A minibinder for a Neobacillus nuclease-related protein

A helical tyrosine, touched by four residues of the starting binder, marks this site on a nuclease-related domain-containing protein from Neobacillus. Every structure and every effect on binding described here is computed, not measured.

Target sequence: MFLKKRTEPEELLILKHLDNRMELALSDRKRLSNLQRGFEGEVQFDLLAKNIVEERYILNDLRLEVNNSELQIDSFIISKGITYLLDVKNFYGDFYIDGDKFISIKTGEEYKNPLDQLKRSALLLRQIFNYYNLNYLIEPYVIFINPEFTLYQAPMDQPIIHPTQANRFIRELNETPSRLNDSD

Starting binder, 64 residues: MREILETKTLSNGITARIEKDDSGKITVIIEMKKDGETVRITAPVDDDEEAARTLLETLLRILS

This is the structural model for those sequences.
Amino acid sequence: MFLKKRTEPEELLILKHLDNRMELALSDRKRLSNLQRGFEGEVQFDLLAKNIVEERYILNDLRLEVNNSELQIDSFIISKGITYLLDVKNFYGDFYIDGDKFISIKTGEEYKNPLDQLKRSALLLRQIFNYYNLNYLIEPYVIFINPEFTLYQAPMDQPIIHPTQANRFIRELNETPSRLNDSD
Amino acid sequence: MREILETKTLSNGITARIEKDDSGKITVIIEMKKDGETVRITAPVDDDEEAARTLLETLLRILS
């Protein structure tokens, strides 16, 4: 069940409005393209998430603040005893990881490695849940949703869902029983 | 600037509230504090107060 639905980011709406009325500077045009692609990927994941059975709660576009640090959580799925922290990425083409960088092979463009921040968020959330005696496992995943995305030499021991694994991830999530609807 | 529409506190010390800003944007906020550490979960919900109350009550049930 979608308990909190996804909305278009405010910056995306503003840039789309300006683009309809004027010619954008190149930097703003690139920003618009990146925001639009990111939102499209998240909408694509939501279409897959519609197959999640109603005993799960789906919260999109959450902000998690721990002391002085702030994180966006693209999708937060609460199932029986498990909370999933999902970061959805809509990269296109061939990439590899180099330390804390995520690099396009074709363009050399560098992006921050999404795994490090998501795992840090999960660790902090686990500590707080334990503190309040909330008996939930916290499982972080980075989901690459674009079917034309390839990550060369992807680490096997990291919480990565490749495009060809996205449907299986949802199916396996549905096969885990949940009692969050308080029927008991 | 901000109007607090509802506040609740669970027996375990978790607090929750619904806020509305000057533009009518509604936000559900869950706070968890201990020993100087604060975790805040913020969920913007457009101008739909009913959706905000449902989200608040469901999260409180899960976190109780």

That tyrosine is target Tyr132. Nearby, the binder's fourth strand pairs with the target backbone at Arg63, Glu65 and Asn67, while its helix lies against target Leu3, Tyr57 and Ile78. Each mutant is made from and compared with the working design, the best so far, and its substitutions are kept only where stated.

1. Consider p.Arg61Glu, replacing a helix arginine that hydrogen-bonds to target Tyr57. Does it raise, lower or preserve predicted binding? Result: It preserves it. Glu61 finds no steady partner, so the hydrogen bond appears dispensable here.

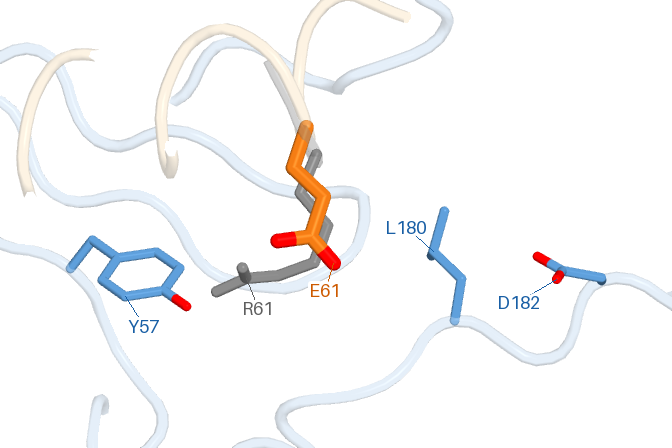
Binder p.Arg61Glu, with the old side chain gray, the new one orange, and target Tyr57, Leu180 and Asp182 blue. In every panel, a dashed line is a polar contact in that particular model; some don't hold up in repeat predictions, and the text doesn't count them.

2. Binder Lys34, in strand three, rests on target Tyr131, and the binder's helical Leu59 meets the target's own Leu59. Would p.Lys34Trp/p.Leu59Tyr be a step backward? Result: No, the prediction is more like standing still. Trp34 spreads across target Leu124, Gln127, Ile128 and Tyr131, and Tyr59 keeps the old contact. Covering more surface evidently guarantees no gain.

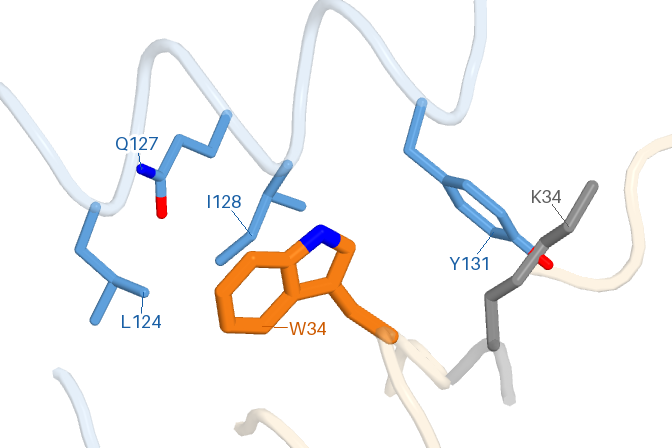
Binder p.Lys34Trp with target Leu124, Gln127, Ile128 and Tyr131.

3. Binder Met32, in strand three, touches target Ile128 and Tyr132; in strand four, Arg40 salt-bridges target Glu65 and Ala43 touches target Lys4. How would binding shift with p.Met32Glu/p.Arg40His/p.Ala43Leu? Result: It would likely weaken greatly. The binder cannot be placed reliably. Putting charge against a hydrophobic patch and removing the salt bridge are plausible causes.

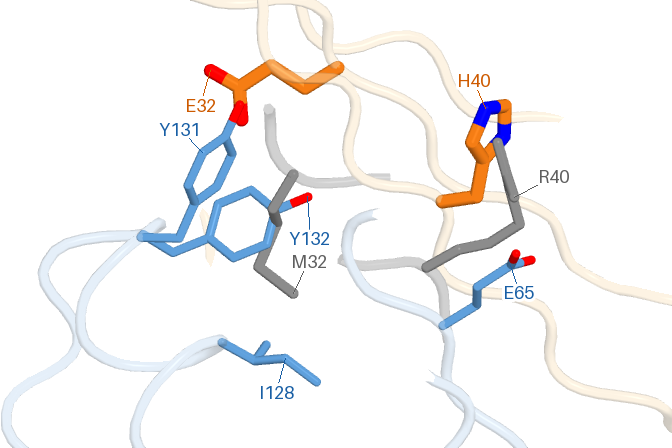
Binder p.Met32Glu/p.Arg40His with target Glu65, Ile128, Tyr131 and Tyr132.

4. Binder Lys34 touches target Tyr131, and helix residue Thr58 touches target Leu3 and Tyr57. Is binding lost with p.Lys34Arg/p.Thr58Ser? Result: Yes, predicted binding declines. Arg34 stays on Tyr131, but Ser58 loses Tyr57. Threonine's methyl group may matter, though neither substitution is tested alone.

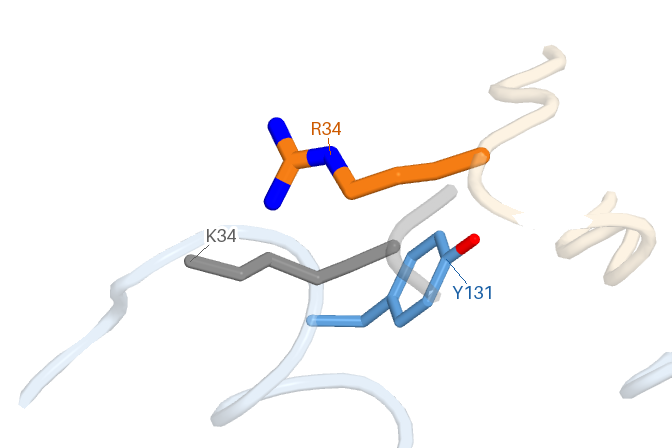
Binder p.Lys34Arg beside target Tyr131.

5. Binder Glu37, in strand four, grazes target Asn67, and helix residue Ile62 contacts target Tyr57, Ile78 and Tyr136. Had it carried p.Glu37Phe/p.Ile62Leu, would the binder hold more firmly? Result: Yes, more firmly by prediction, and both substitutions are kept. Phe37 reaches target Val66, Tyr131 and Tyr132, while Leu62 retains only Tyr57. An aromatic ring plausibly suits that nonpolar surface, but its contribution is not isolated.

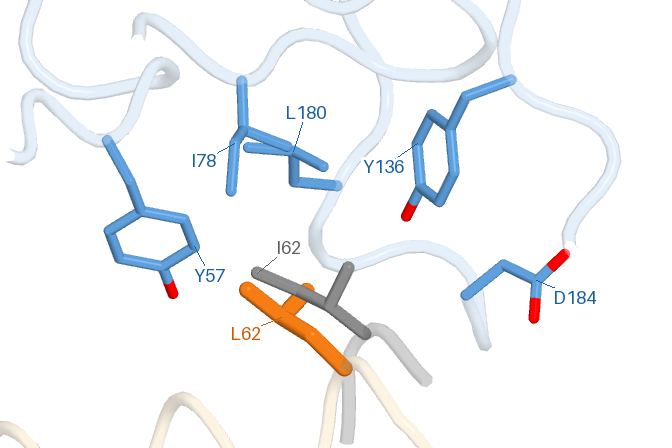
Binder p.Ile62Leu with target Tyr57, Ile78 and Tyr136.

6. Consider p.Ala16Gly/p.Lys33Arg. Binder Ala16, in strand two, has no lasting target contact, and Lys33, in strand three, only brushes target Tyr132. Does the pair raise, lower or preserve binding? Result: It preserves predicted binding. Both new residues remain just as peripheral, which probably explains why.

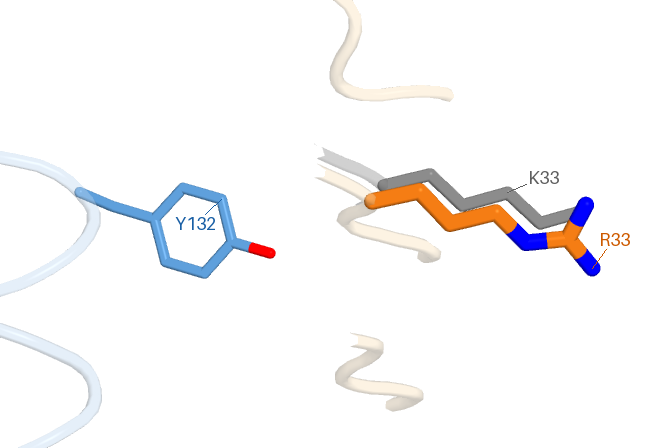
Binder p.Lys33Arg near target Tyr132.

7. Binder Glu6, in strand one, lacks a steady target partner, while Val39, in strand four, sits against target Val66 and Ile128. Would p.Glu6Ala/p.Val39Ala be a step backward? Result: Yes, modelled binding worsens. Ala39 keeps both neighbors but probably fills the space less well. Ala6 stays out of contact, though an indirect effect is possible.

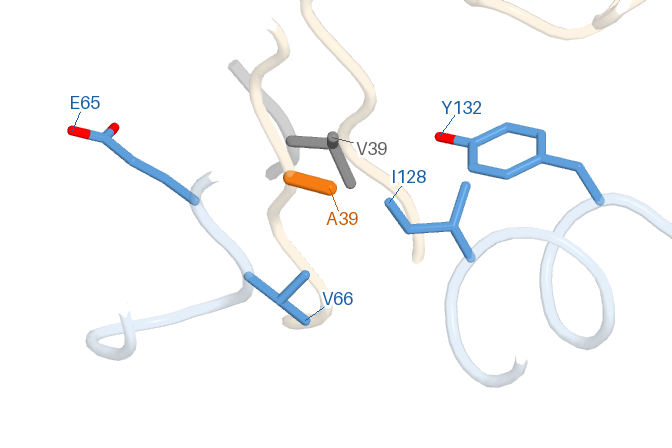
Binder p.Val39Ala with target Val66, Ile128 and Tyr132.

8. Binder Lys34 now contacts target Tyr131 and Tyr132, and Thr42, in strand four, shares a backbone hydrogen bond with target Arg63. How would binding shift with p.Lys34Asp/p.Thr42Ile? Result: It is predicted to strengthen, and both substitutions join the working design. Asp34 hydrogen-bonds to Tyr131. Ile42 keeps the backbone bond and leans on target Arg63 and Glu65, whose aliphatic stems may suit it. Either change could be responsible.

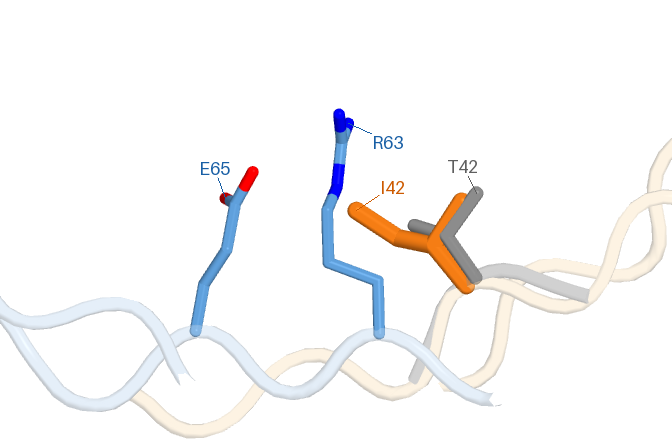
Binder p.Thr42Ile with target Arg63 and Glu65.

9. Binder Val39 touches target Ile128 and Tyr132, and Ile42 lies over target Arg63 and Glu65. Is binding lost with p.Val39Lys/p.Ile42Asn? Result: Yes, predicted binding declines sharply. No dependable arrangement of the complex emerges. Burying lysine among hydrophobic residues is probably costly, and asparagine favors strands less than isoleucine does.

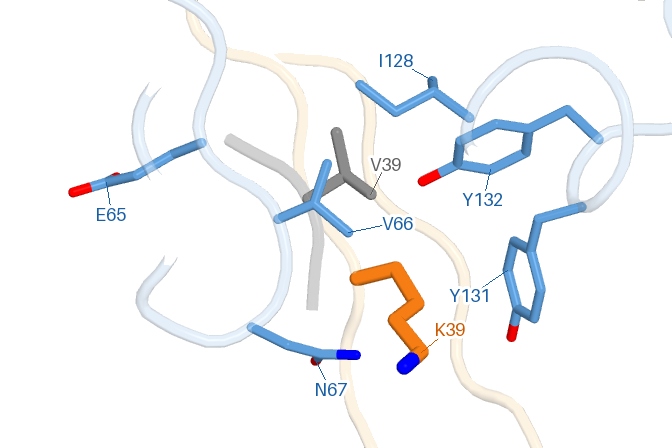
Binder p.Val39Lys with target Val66, Ile128, Tyr131 and Tyr132.

10. Binder Asp34 hydrogen-bonds to target Tyr131, Phe37 covers target Val66, Gln127 and Tyr131, and Leu62 touches target Tyr57. With p.Asp34Glu/p.Phe37Asn/p.Leu62Arg, would the binder hold more firmly? Result: No, far less firmly in the model. Glu34 touches target Ile128 and Tyr131, Asn37 hydrogen-bonds to target Asn67, and Arg62 reaches target Ile78 and Tyr136. These contacts may not repay the loss of two hydrophobic side chains.

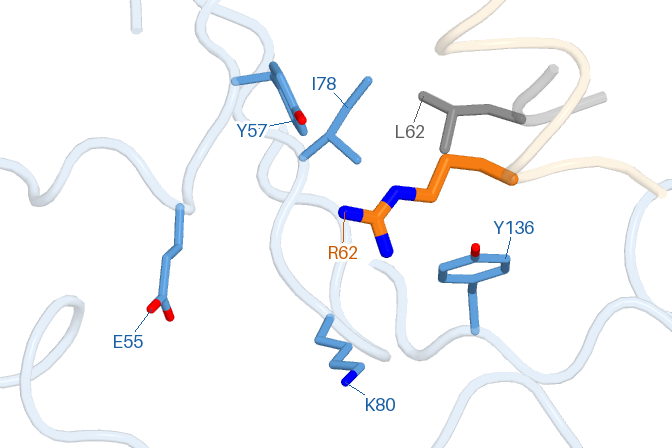
Binder p.Leu62Arg with target Tyr57, Ile78 and Tyr136.

11. Consider p.Thr58Ile/p.Leu62Met in the binder helix, where both old residues touch target Tyr57 and Thr58 also touches target Leu3. Does it raise, lower or preserve binding? Result: It lowers predicted binding. Ile58 trades Leu3 for target Ile78, and Met62 leaves Tyr57 for target Ile78 and Tyr136. Strand four also loses contacts with target Lys4, suggesting that the new side chains nudge the binder out of position.

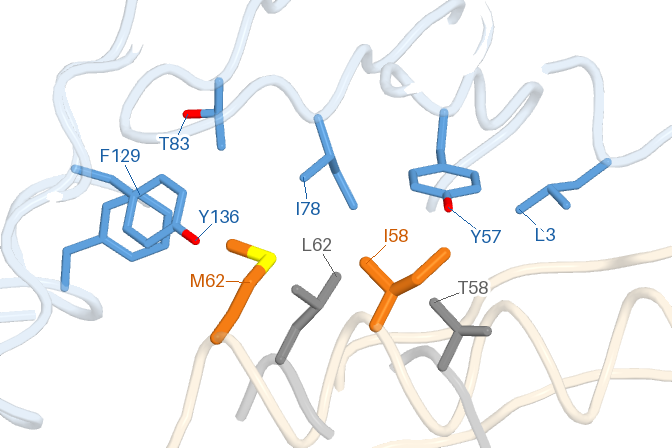
Binder p.Thr58Ile/p.Leu62Met with target Leu3, Tyr57, Ile78 and Tyr136.

12. Binder Lys33 has no steady target contact, Asp34 bonds to target Tyr131, and Pro44, in strand four, meets target Lys4. Would p.Lys33His/p.Asp34His/p.Pro44Asp be a step backward? Result: No, a predicted step forward, and all three are kept. His33 makes a backbone hydrogen bond with target Tyr132, His34 rests on target Ile128 and Tyr131, and Asp44 salt-bridges target Arg63 while retaining a backbone bond to Lys4. An acid plausibly suits this basic corner, but the credit cannot be divided.

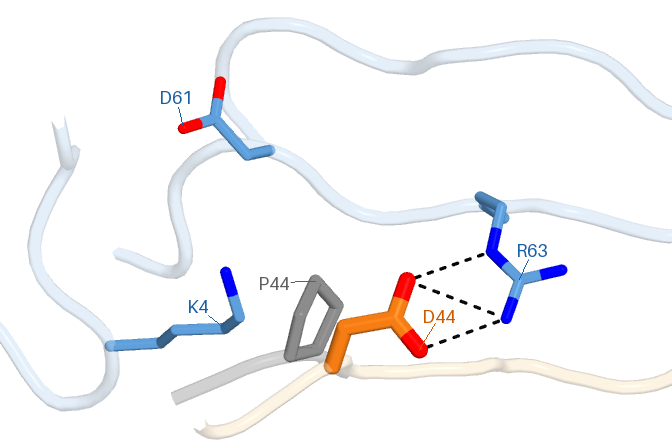
Binder p.Pro44Asp with target Lys4, Asp61 and Arg63.

13. Near the end of the binder helix, Arg61 hydrogen-bonds to target Tyr57 and Leu63 touches target Leu134. How would binding shift with p.Arg61Glu/p.Leu63Asn? Result: It is expected to weaken greatly. Glu61 only skims target Tyr136, and Asn63 sets a polar amide against Leu134. Since p.Arg61Glu alone is neutral in the starting design, losing the leucine is the likelier cause.

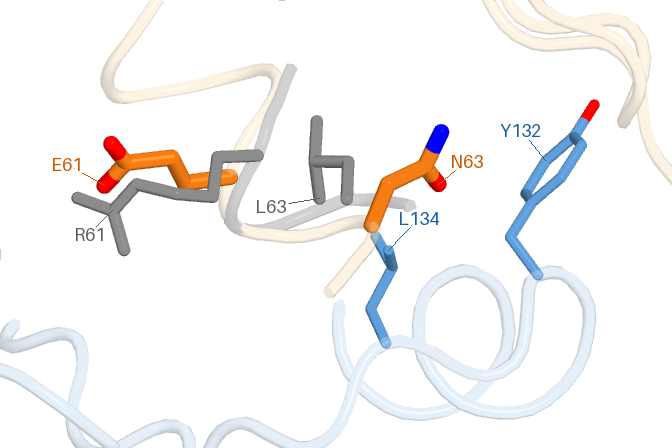
Binder p.Arg61Glu/p.Leu63Asn with target Tyr132 and Leu134, the old binder overlaid on the new pose.

14. Binder Ile42 lies against target Arg63, and binder Leu59 against target Leu59. Is binding lost with p.Ile42Gln/p.Leu59Glu? Result: Yes, computed binding declines steeply. Gln42 keeps its contacts and adds a hydrogen bond to Arg63, while Glu59 stays against the target leucine. A carboxylate in that oily setting is the more obvious suspect, although glutamine may contribute.

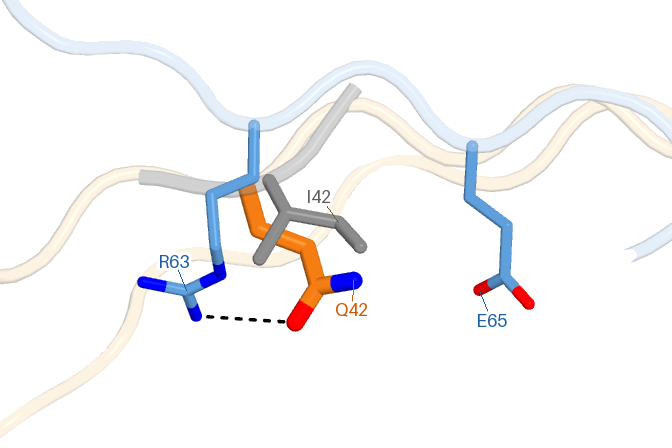
Binder p.Ile42Gln with target Arg63 and Glu65.

15. Binder Gly13, in strand two, grazes target Tyr132; in strand four, Ile42 contacts target Arg63 and Asp46 brushes target Thr7. Had it carried p.Gly13His/p.Ile42Leu/p.Asp46Pro, would the binder hold more firmly? Result: No, about as firmly as before, by prediction. His13 finds no steady partner, Leu42 covers target Arg63 and Glu65, and Pro46 settles on Thr7. The salt bridge from binder Asp44 disappears, so gains and losses may cancel.

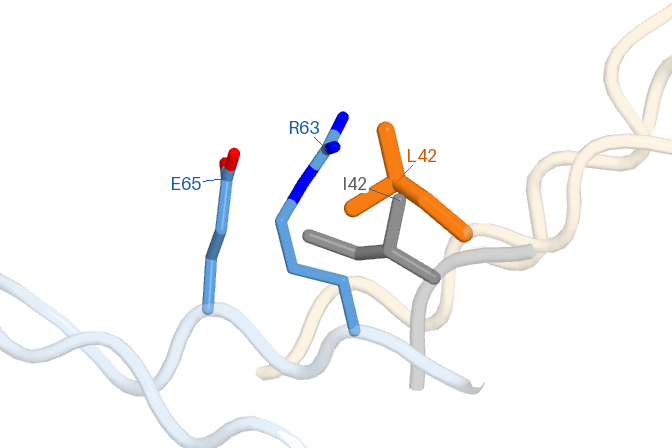
Binder p.Ile42Leu with target Arg63 and Glu65.

16. Consider p.Gly13Thr/p.Ile42Leu/p.Ala43Leu, where binder Gly13 skims target Tyr132, Ile42 touches target Arg63 and Ala43 touches target Lys4. Does it raise, lower or preserve binding? Result: It lowers modelled binding. Thr13 makes no lasting contact, Leu42 behaves as before, and Leu43 additionally reaches target Leu62. Because the previous mutant tolerates Leu42, extra bulk at binder position 43 is a reasonable but unproven explanation.

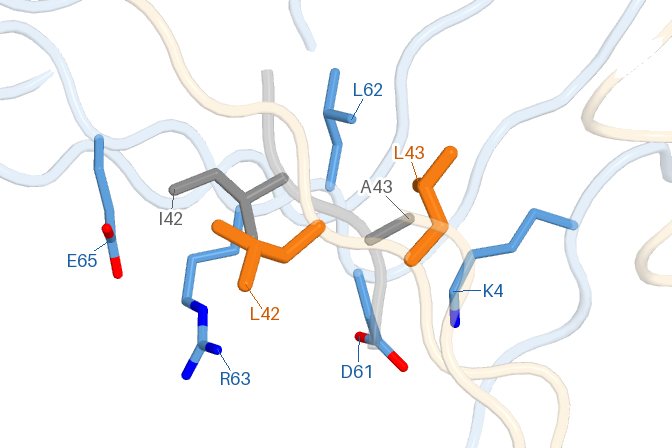
Binder p.Ile42Leu/p.Ala43Leu with target Lys4, Leu62, Arg63 and Glu65.

17. Leu55, in the binder helix, touches target Leu3 and Leu59. Would p.Leu55Val be a step backward? Result: No, a predicted step forward, and it is kept. Val55 touches only Leu3, but binder Ile41 gains target Leu62, and binder Leu62 gains target Ser79 and Lys80. The smaller side chain may let the binder settle closer.

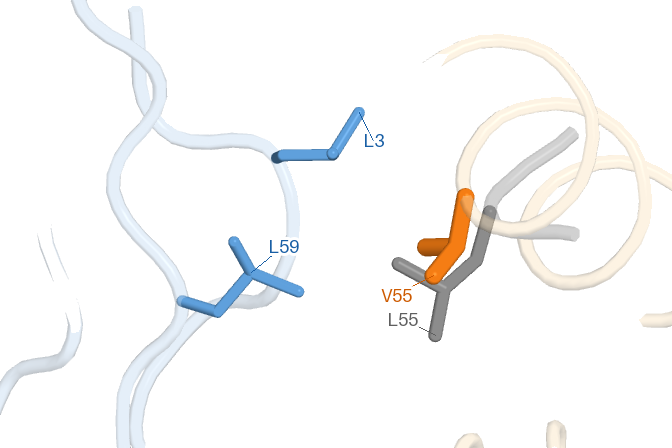
Binder p.Leu55Val with target Leu3 and Leu59.

18. Binder Thr7, in strand one, has no steady target contact, His34 rests on target Ile128 and Tyr131, and Thr38, in strand four, pairs with the backbone of target Asn67. How would binding shift with p.Thr7Glu/p.His34Asp/p.Thr38Arg? Result: It is predicted to weaken greatly. Glu7 stays out of contact, Arg38 keeps the pairing, and Asp34 bonds to Tyr131 but leaves Ile128. Binder Met32 also loses target Ile128 and Phe129. Looser packing may contribute, but Asp34 appears in an earlier improvement, and the contacts do not fully explain the drop.

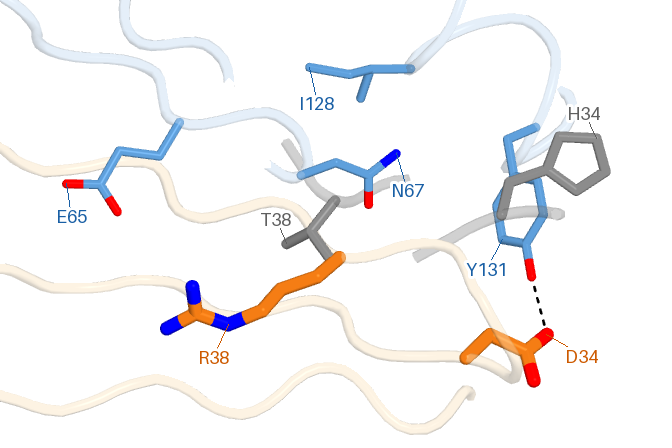
Binder p.His34Asp/p.Thr38Arg with target Glu65, Asn67, Ile128 and Tyr131.

The best design is mutant 17, carrying p.Lys33His/p.Lys34His/p.Glu37Phe/p.Thr42Ile/p.Pro44Asp/p.Leu55Val/p.Ile62Leu. It is predicted to bind far better than the start, through a confidently modelled interface.

Final binder: MREILETKTLSNGITARIEKDDSGKITVIIEMHHDGFTVRIIADVDDDEEAARTVLETLLRLLS

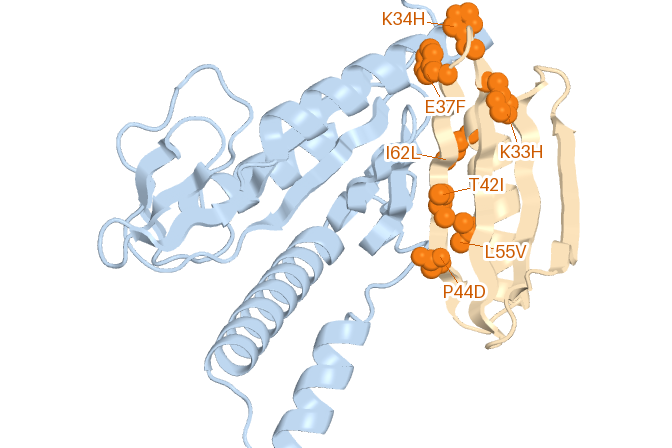
The final complex, with the target pale blue, the binder pale orange, and side chains that differ from the start as orange spheres.

The predictions favor a binder strand that pairs with target Asn67, Glu65 and Arg63 through positions 38, 40 and 42. The preferred version has arginine at 40 facing target Glu65, isoleucine or leucine at 42, a small alanine at 43, and aspartate at 44 beside target Lys4 and Arg63. Against the target helix bearing Ile128, Tyr131 and Tyr132, they favor nonpolar binder residues Met32, Phe37 and Val39, accompanied by histidines at 33 and 34.

Along the binder helix, fit seems to matter more than bulk: valine at 55 and threonine at 58 near target Leu3, and leucines at 59, 62 and 63 facing target Leu59, Tyr57 and Leu134, respectively. Only the gain from Val55 is isolated; the other preferences rest on combined substitutions. With that caution, the predictions argue against shrinking binder positions 39 or 58, enlarging 43 or 58, and above all placing charged or strongly polar side chains at 32, 37, 39, 59, 62 or 63.